A tryptophan at the end of a loop marks this site on the target, a DinB superfamily protein from Planctomycetota. Beside it runs a helix bearing a phenylalanine and several basic side chains. All structures and binding effects described here come from computation, and none has been measured at the bench.

The target sequence: MQPSALIEQYASGSNLLADALRDGEGIDIDAHPVPQAWSIREVVCHLADAEIIYADRIKRVLAEDNPTFFEADPNDFIPALHTAARPLDAELQLIAAVRTHMLPILRSLSLDDFQRYGQHSLAGQMSLETLLQRITDHIPHHLKFIRAKIDAS

The starting minibinder, 67 residues long: MDEKEIEEALKLVRSEPGPFSELEEKPSDKLPPFYDKNGKKITDPKEIRKAAIAFGLLVLRVEKGQQ

Predicted starting complex, target first:
Amino acid sequence: MQPSALIEQYASGSNLLADALRDGEGIDIDAHPVPQAWSIREVVCHLADAEIIYADRIKRVLAEDNPTFFEADPNDFIPALHTAARPLDAELQLIAAVRTHMLPILRSLSLDDFQRYGQHSLAGQMSLETLLQRITDHIPHHLKFIRAKIDAS
Amino acid sequence: MDEKEIEEALKLVRSEPGPFSELEEKPSDKLPPFYDKNGKKITDPKEIRKAAIAFGLLVLRVEKGQQ
């Protein structure tokens, strides 16, 4: 995929999430309407955590020579980071703000910048293009689970 | 119930925590923790599998656009 097309998909993700949650307005976001691993609040908190993590990884790939990133297991993060205390609207605002902040940086990059890379502790070498593709796909990945939880409510 | 559909549902449930991207490159063969509708953790492995199949089938319907 061309970098400009990927950046545009990245830009649209926060609106996709906001739209999905608007469709579920009034639902108890802490409920388990069917047996499930995560509540809607927990998923959105996880999405917000990932935005911060990936923004840092992308910035380091641009600023540093072959930086190292470590895995961030959501099964460790979610129970440790007090999701019940995190207001859903604040998490949505953070997701949108991180992407708004990153967009002028991403749009200023040369084609060569997308081939810069770092080392993920489990996956090995990852280019900026791969990091951007992964965070771009992350909201769409979770939307199917969010939708299932809304539909079950 | 189609056995192929059950396996597809279980694969989807295993993938929710984020089987790709920043989360992990290695697939998990373990199910995440599951909770009943009262928020109580389910500990019986047979009940966990039953819950996972039920949730996975709902996700599969969403993927197929049947909602």

That tryptophan is target Trp38. The binder's first helix lies against it, a long binder loop follows target His32 to Ala37, and the second helix covers target Lys144 to Lys149. Each variant is made from the best design so far, called the parent sequence.

We begin with Pro19→Glu, at a loop proline that rests on target His141. Following this edit, the binder is predicted to bind more tightly, so Glu19 is kept. The glutamate finds no steady partner, leaving the gain unexplained by contacts.

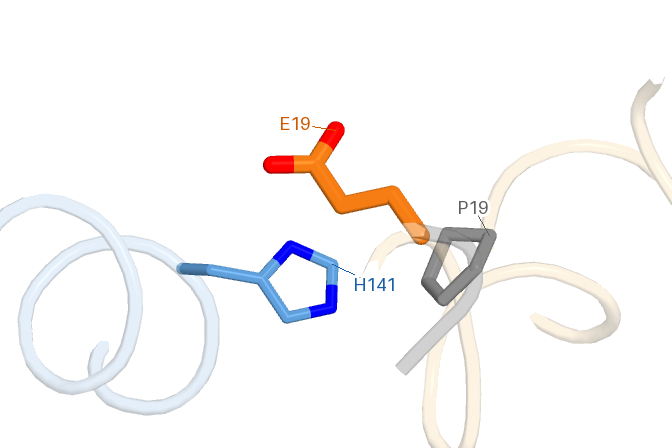
Pro19→Glu near target His141, with the old side chain gray, the new one orange and the target blue. In every panel, a dashed line is a polar contact in that particular model; the description keeps to bonds found in a majority of the models.

Gln67→Val changes the binder's C-terminal residue, which has no lasting contact with the target. The edit is computed to harm binding and is dropped. Valine makes no lasting contact either; perhaps a polar side chain better suits a chain end.

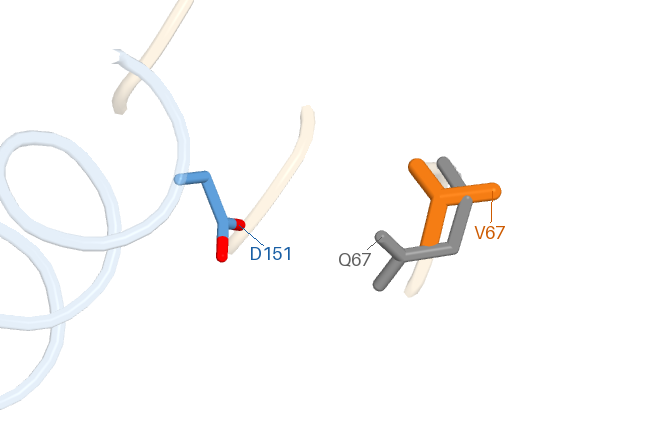
Gln67→Val, shown with target Asp151.

Pro17→Gln replaces a first-helix proline lying against target Trp38. This variant is expected to surpass the parent sequence, and takes its place. Glutamine still meets Trp38, while binder Glu19 gains a hydrogen bond to the backbone of target Ala72 and binder Phe20 settles on target Leu122. Removing the rigid proline may let the adjoining loop reach them.

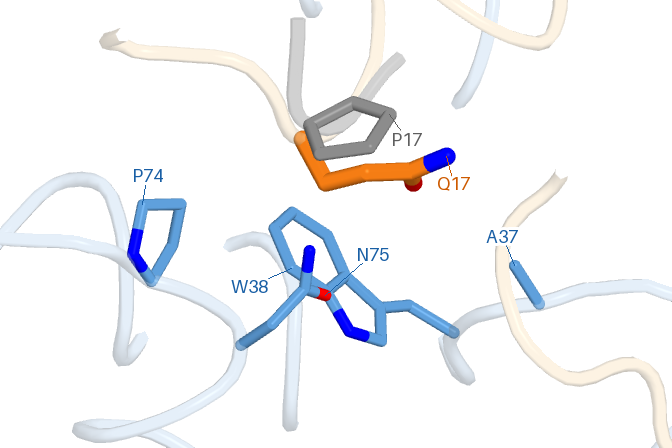
Pro17→Gln among target Ala37, Trp38, Pro74 and Asn75.

Glu63→Tyr alters a second-helix glutamate that leans on target Lys144. Predicted binding becomes far weaker, and Glu63 stays. The variant cannot be placed reliably on the target. An acid plausibly complements the lysine in a way that a bulky, neutral ring cannot.

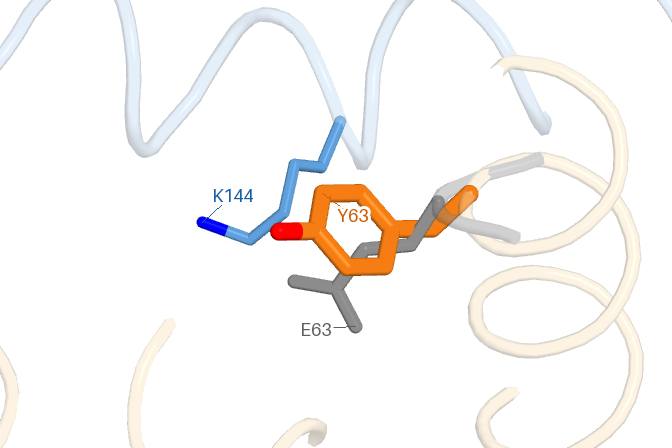
Glu63→Tyr beside target Lys144.

Glu16→Gln changes a first-helix residue that touches target Trp38 and Phe145 and forms a salt bridge with target Lys149. The edit is modelled as very harmful and is discarded. No dependable binding arrangement emerges. Since glutamine is nearly the same shape but neutral, the lost charge is the likely cause.

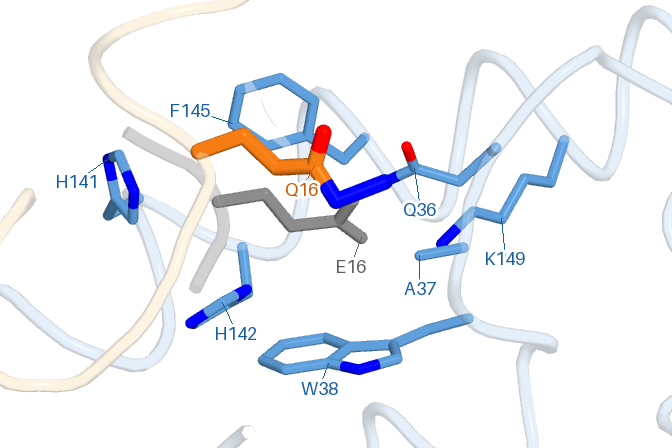
Glu16→Gln with target Trp38, His141, Phe145 and Lys149.

Phe34→Asn replaces a binder loop ring lying across target Pro35, Gln36 and Ala37. The variant is expected to fall far short of the parent sequence and is set aside. Asparagine reaches only Gln36, and the binder shifts: its Tyr35 loses a backbone hydrogen bond with Gln36, and its Leu12 leaves target Lys144. Binder Lys30 picks up target Asn75 and Asp76, but this apparently cannot replace a broad nonpolar surface.

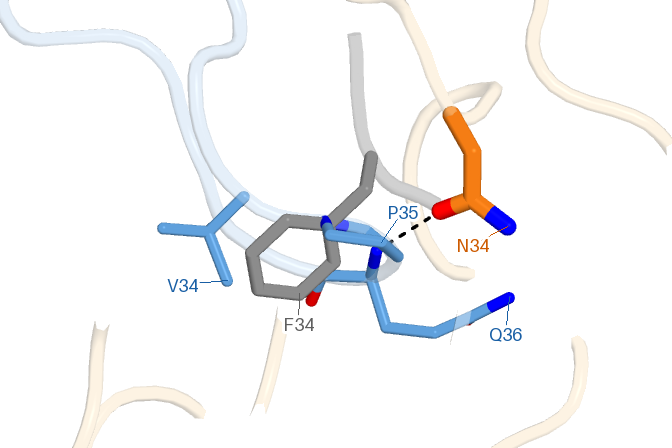
Phe34→Asn by target Val34, Pro35 and Gln36, with the old binder overlaid on the new pose.

Phe55→Val edits the second helix where it meets target Gln36, Phe145 and Lys149. The binder is predicted to hold far less tightly, so Phe55 remains. Its position on the target becomes uncertain, probably because valine is too short to fill the ring's space.

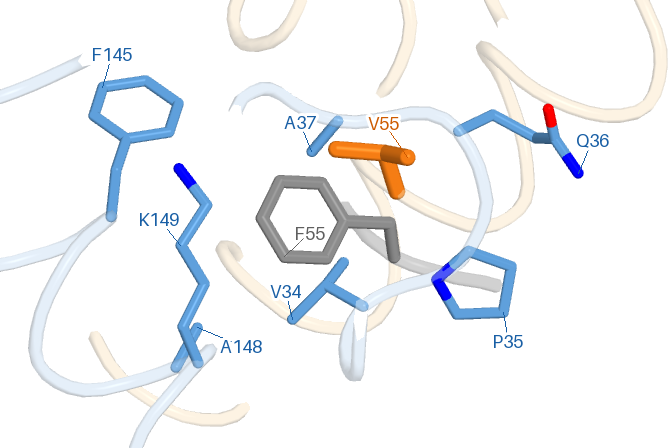
Phe55→Val with target Gln36, Phe145 and Lys149.

Phe55→Gln exchanges the same ring, with the same neighbours, for an amide. The computed effect is severely harmful, and the edit is dropped. Again there is no trustworthy placement. Glutamine is longer than valine, but a flexible polar chain seems a poor substitute against target Phe145.

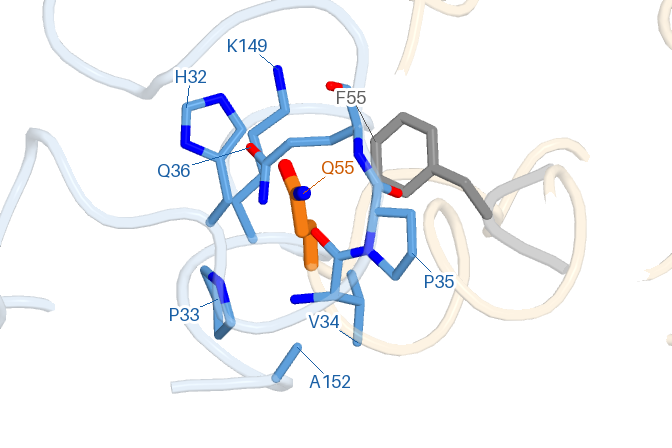
Phe55→Gln, overlaid on the earlier pose, near target Val34, Pro35, Gln36 and Lys149.

Phe20→Ala trims the binder loop residue that rests on target Leu122. The variant is expected to trail the parent sequence and is not kept. Alanine makes no steady contact, and binder Phe34 loses target Ala37. Some bulk here may help position the loop.

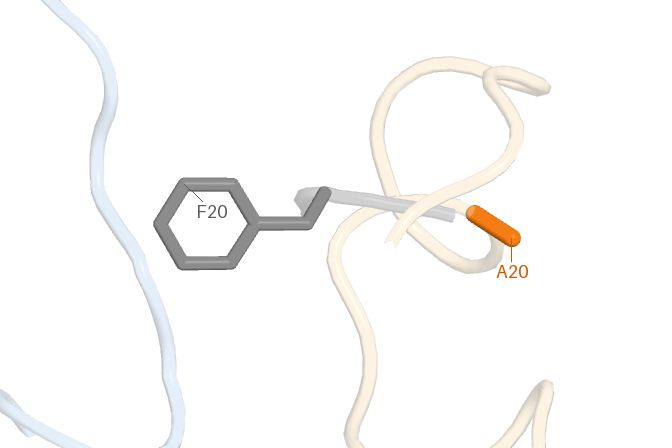
Phe20→Ala, with the old binder overlaid on the new pose and no target residue close enough to draw.

Glu16→Pro returns to the glutamate that touches target Trp38 and Phe145 and pairs with Lys149. Binding is predicted to be much looser, so the glutamate stays. No convincing complex forms in the model. Proline removes the charge and may also distort the helix, since it lacks a backbone hydrogen bond donor.

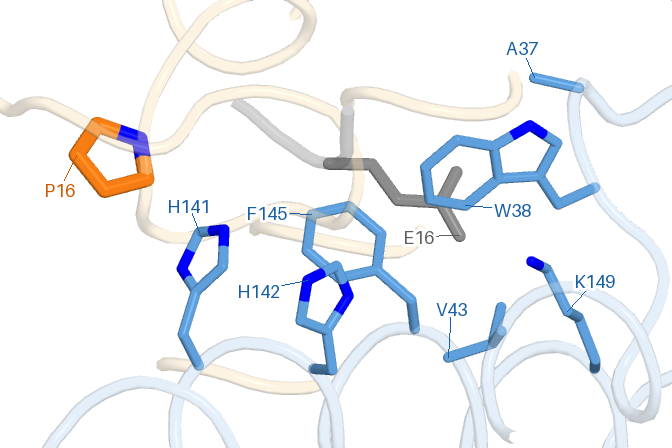
Glu16→Pro, overlaid on the earlier pose, with target Trp38, Phe145 and Lys149.

Val59→Leu lengthens a second-helix side chain seated on target Lys144 and Phe145. The edit does great harm to modelled binding and is rejected. The binder has no well-defined placement. Both residues are hydrophobic, which suggests a snug spot where size and branching matter.

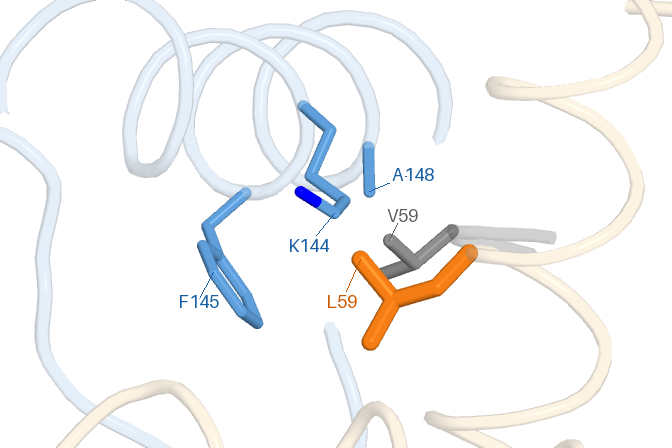
Val59→Leu with target Lys144, Phe145 and Ala148.

Phe34→Trp enlarges the ring that spans target Pro35, Gln36 and Ala37. This variant is expected to outdo the parent sequence and is carried forward. Tryptophan keeps those partners and binder Lys30 gains a salt bridge with target Asp76, though binder Phe20 leaves target Leu122 and binder Phe55 leaves Gln36. The asparagine variant had that bridge too, so broader aromatic cover is the likelier explanation.

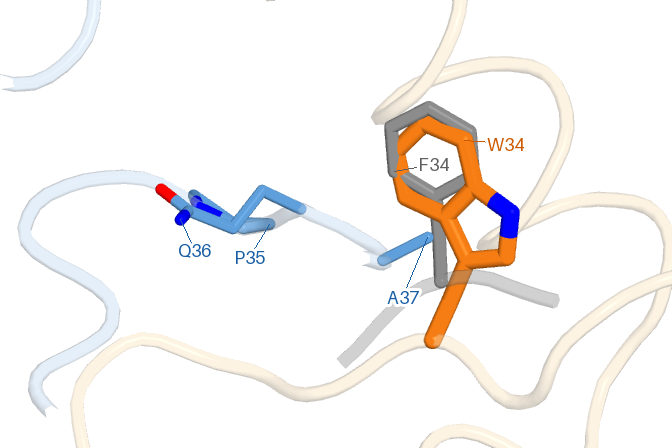
Phe34→Trp against target Pro35, Gln36 and Ala37.

Pro32→Ala changes a binder loop proline touching target Ala37 and Asn75. The variant is predicted to bind about as tightly as the parent sequence, which is retained. Alanine only grazes those residues and Trp38, and the backbone of binder Gln17 loses a hydrogen bond to Asn75. These contacts seem to contribute little.

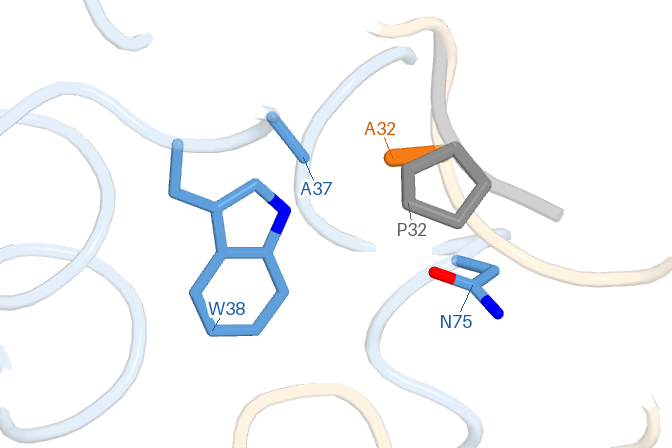
Pro32→Ala near target Ala37, Trp38 and Asn75.

Phe55→Tyr adds a hydroxyl to the ring now resting on target Phe145 and Lys149. The edit is computed to be very damaging and is discarded. Tyrosine touches target Val34, Ala37 and Phe145 and hydrogen bonds to Lys149. However, binder Trp34 loses Ala37, and binder Tyr35 loses both target His32 and its backbone bond with Gln36. Accommodating the hydroxyl may pry the two loops apart.

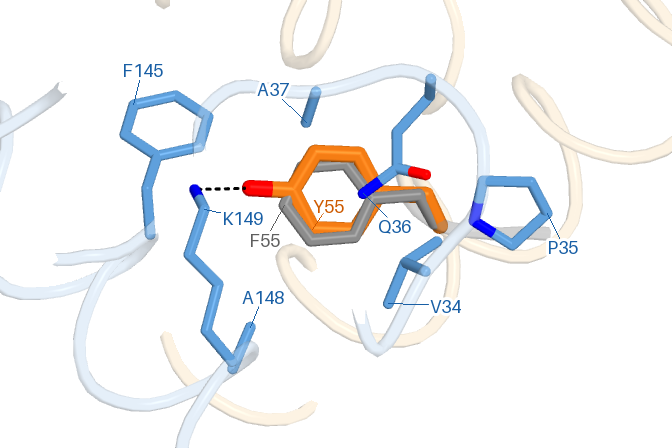
Phe55→Tyr among target Val34, Ala37, Phe145 and Lys149.

Glu25→Gln neutralizes a binder loop residue with no steady target partner. The variant is expected roughly to equal the parent sequence and is not adopted. Glutamine also finds no partner, so this charge probably matters little.

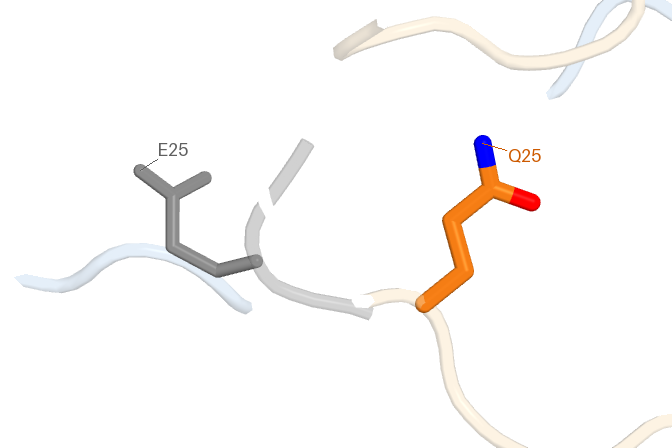
Glu25→Gln, with the old binder overlaid on the new pose and no target residue within drawing range.

Phe20→Leu replaces a ring that now only brushes target Tyr54. Predicted binding is about as tight as before, and Phe20 stays. Leucine lightly touches target Arg134, suggesting that this position need not be aromatic.

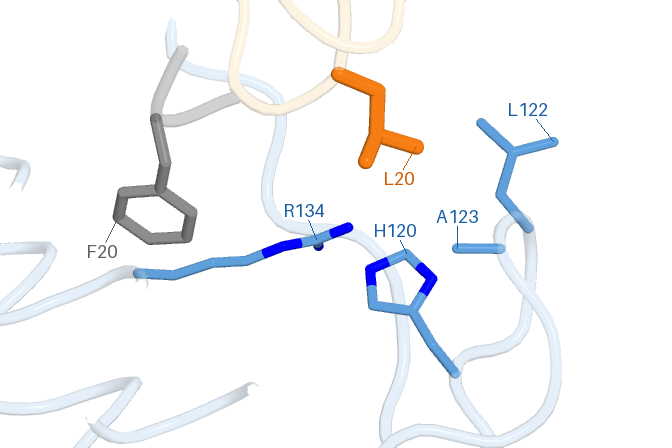
Phe20→Leu near target His120, Leu122 and Arg134, with the old binder overlaid on the new pose.

Phe20→Trp enlarges that same ring at the edge of target Tyr54. The edit is inconsequential for modelled binding and is not taken up. Tryptophan does lie against target Arg134, but bulk beyond a leucine's appears to add little.

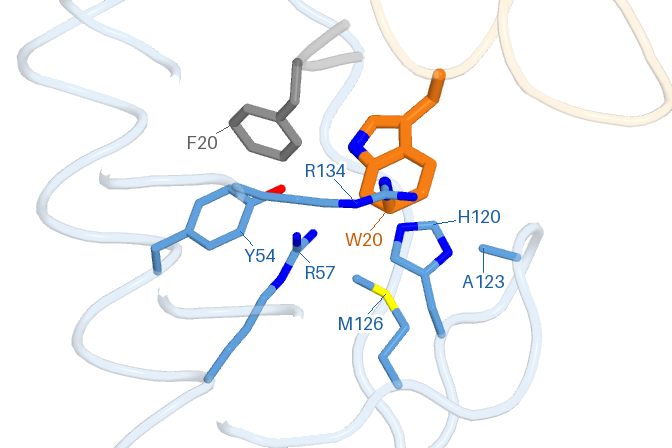
Phe20→Trp near target Tyr54, Arg57 and Arg134, with the old binder overlaid on the new pose.

Glu16→Val puts a short, nonpolar side chain where glutamate meets target Trp38, Phe145 and Lys149. The variant is expected to lag far behind the parent sequence and is dropped. Valine merely skims Phe145, and binder Leu12, Ser15 and Gln17 lose target Lys144, His141 and Asn75, respectively. The salt bridge, impossible for every replacement tried, probably anchors the first helix.

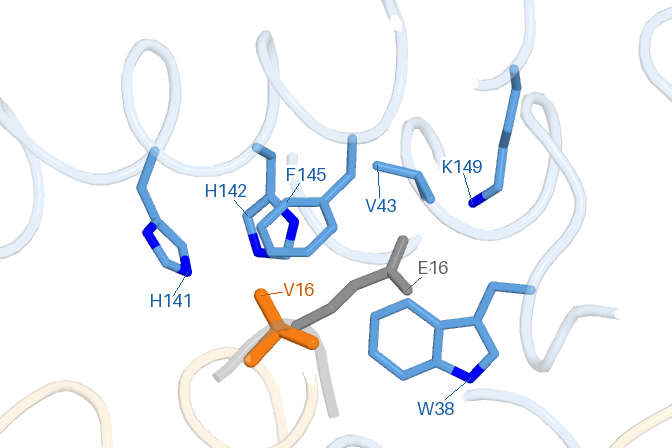
Glu16→Val with target Trp38, His141, Phe145 and Lys149.

Asp36→Met changes a binder loop residue in faint contact with target His32 and Pro35. The binder is predicted to bind far less tightly, so Asp36 stays. Methionine just grazes His32. Binder Gln17 gains a hydrogen bond to the backbone of target Gln36, and binder Tyr35 gains target Val34 and Pro35, but binder Leu12, Pro32 and Trp34 lose target Lys144, Ala37 and Pro35, respectively. Aspartate often stabilizes turns and may shape this loop from within.

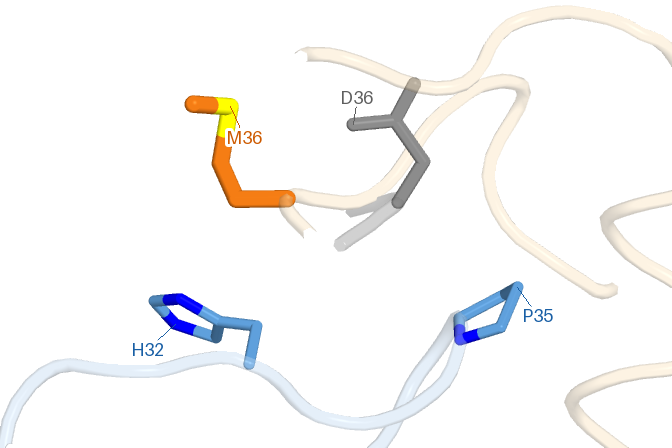
Asp36→Met beside target His32 and Pro35.

The best design carries Pro19→Glu, Pro17→Gln and Phe34→Trp. It is predicted to bind far better than the start, with a confidently modelled interface.

Its sequence: MDEKEIEEALKLVRSEQGEFSELEEKPSDKLPPWYDKNGKKITDPKEIRKAAIAFGLLVLRVEKGQQ

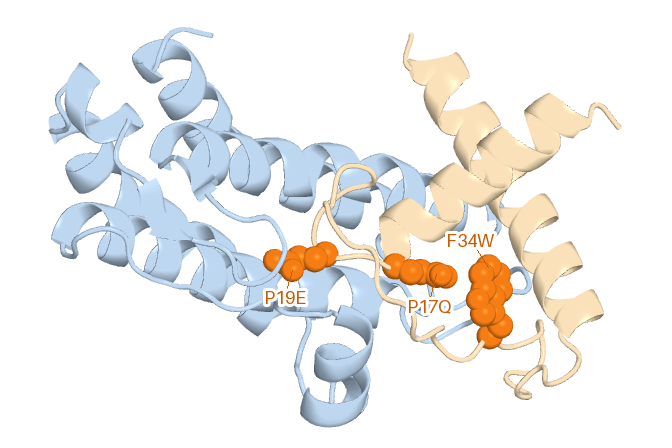
The final complex, with the target pale blue, the binder pale orange and the side chains changed from the start as orange spheres.

What does this target want from a binder? Along its basic helix, the predictions favor glutamate at binder position 16, lying against target Trp38 and Phe145 and pairing with Lys149, and another at 63 beside target Lys144. They also favor closely fitted nonpolar side chains on target Phe145: phenylalanine at binder position 55 and valine at 59.

Along the target loop from Pro35 to Ala37, they favor a large aromatic at binder position 34, an intact backbone bond between binder Tyr35 and target Gln36, and aspartate at binder position 36. Glutamine at 17 and glutamate at 19 are preferred to proline, and in the final model Glu19 forms a salt bridge with target Arg57. Binder positions 25 and 32 tolerate the edits tried, and 20 accepts other large hydrophobic residues.

The predictions argue against removing the acids at binder positions 16, 36 and 63, placing small residues at 20 or 34, putting valine at 67, and making even conservative edits at 55 or 59.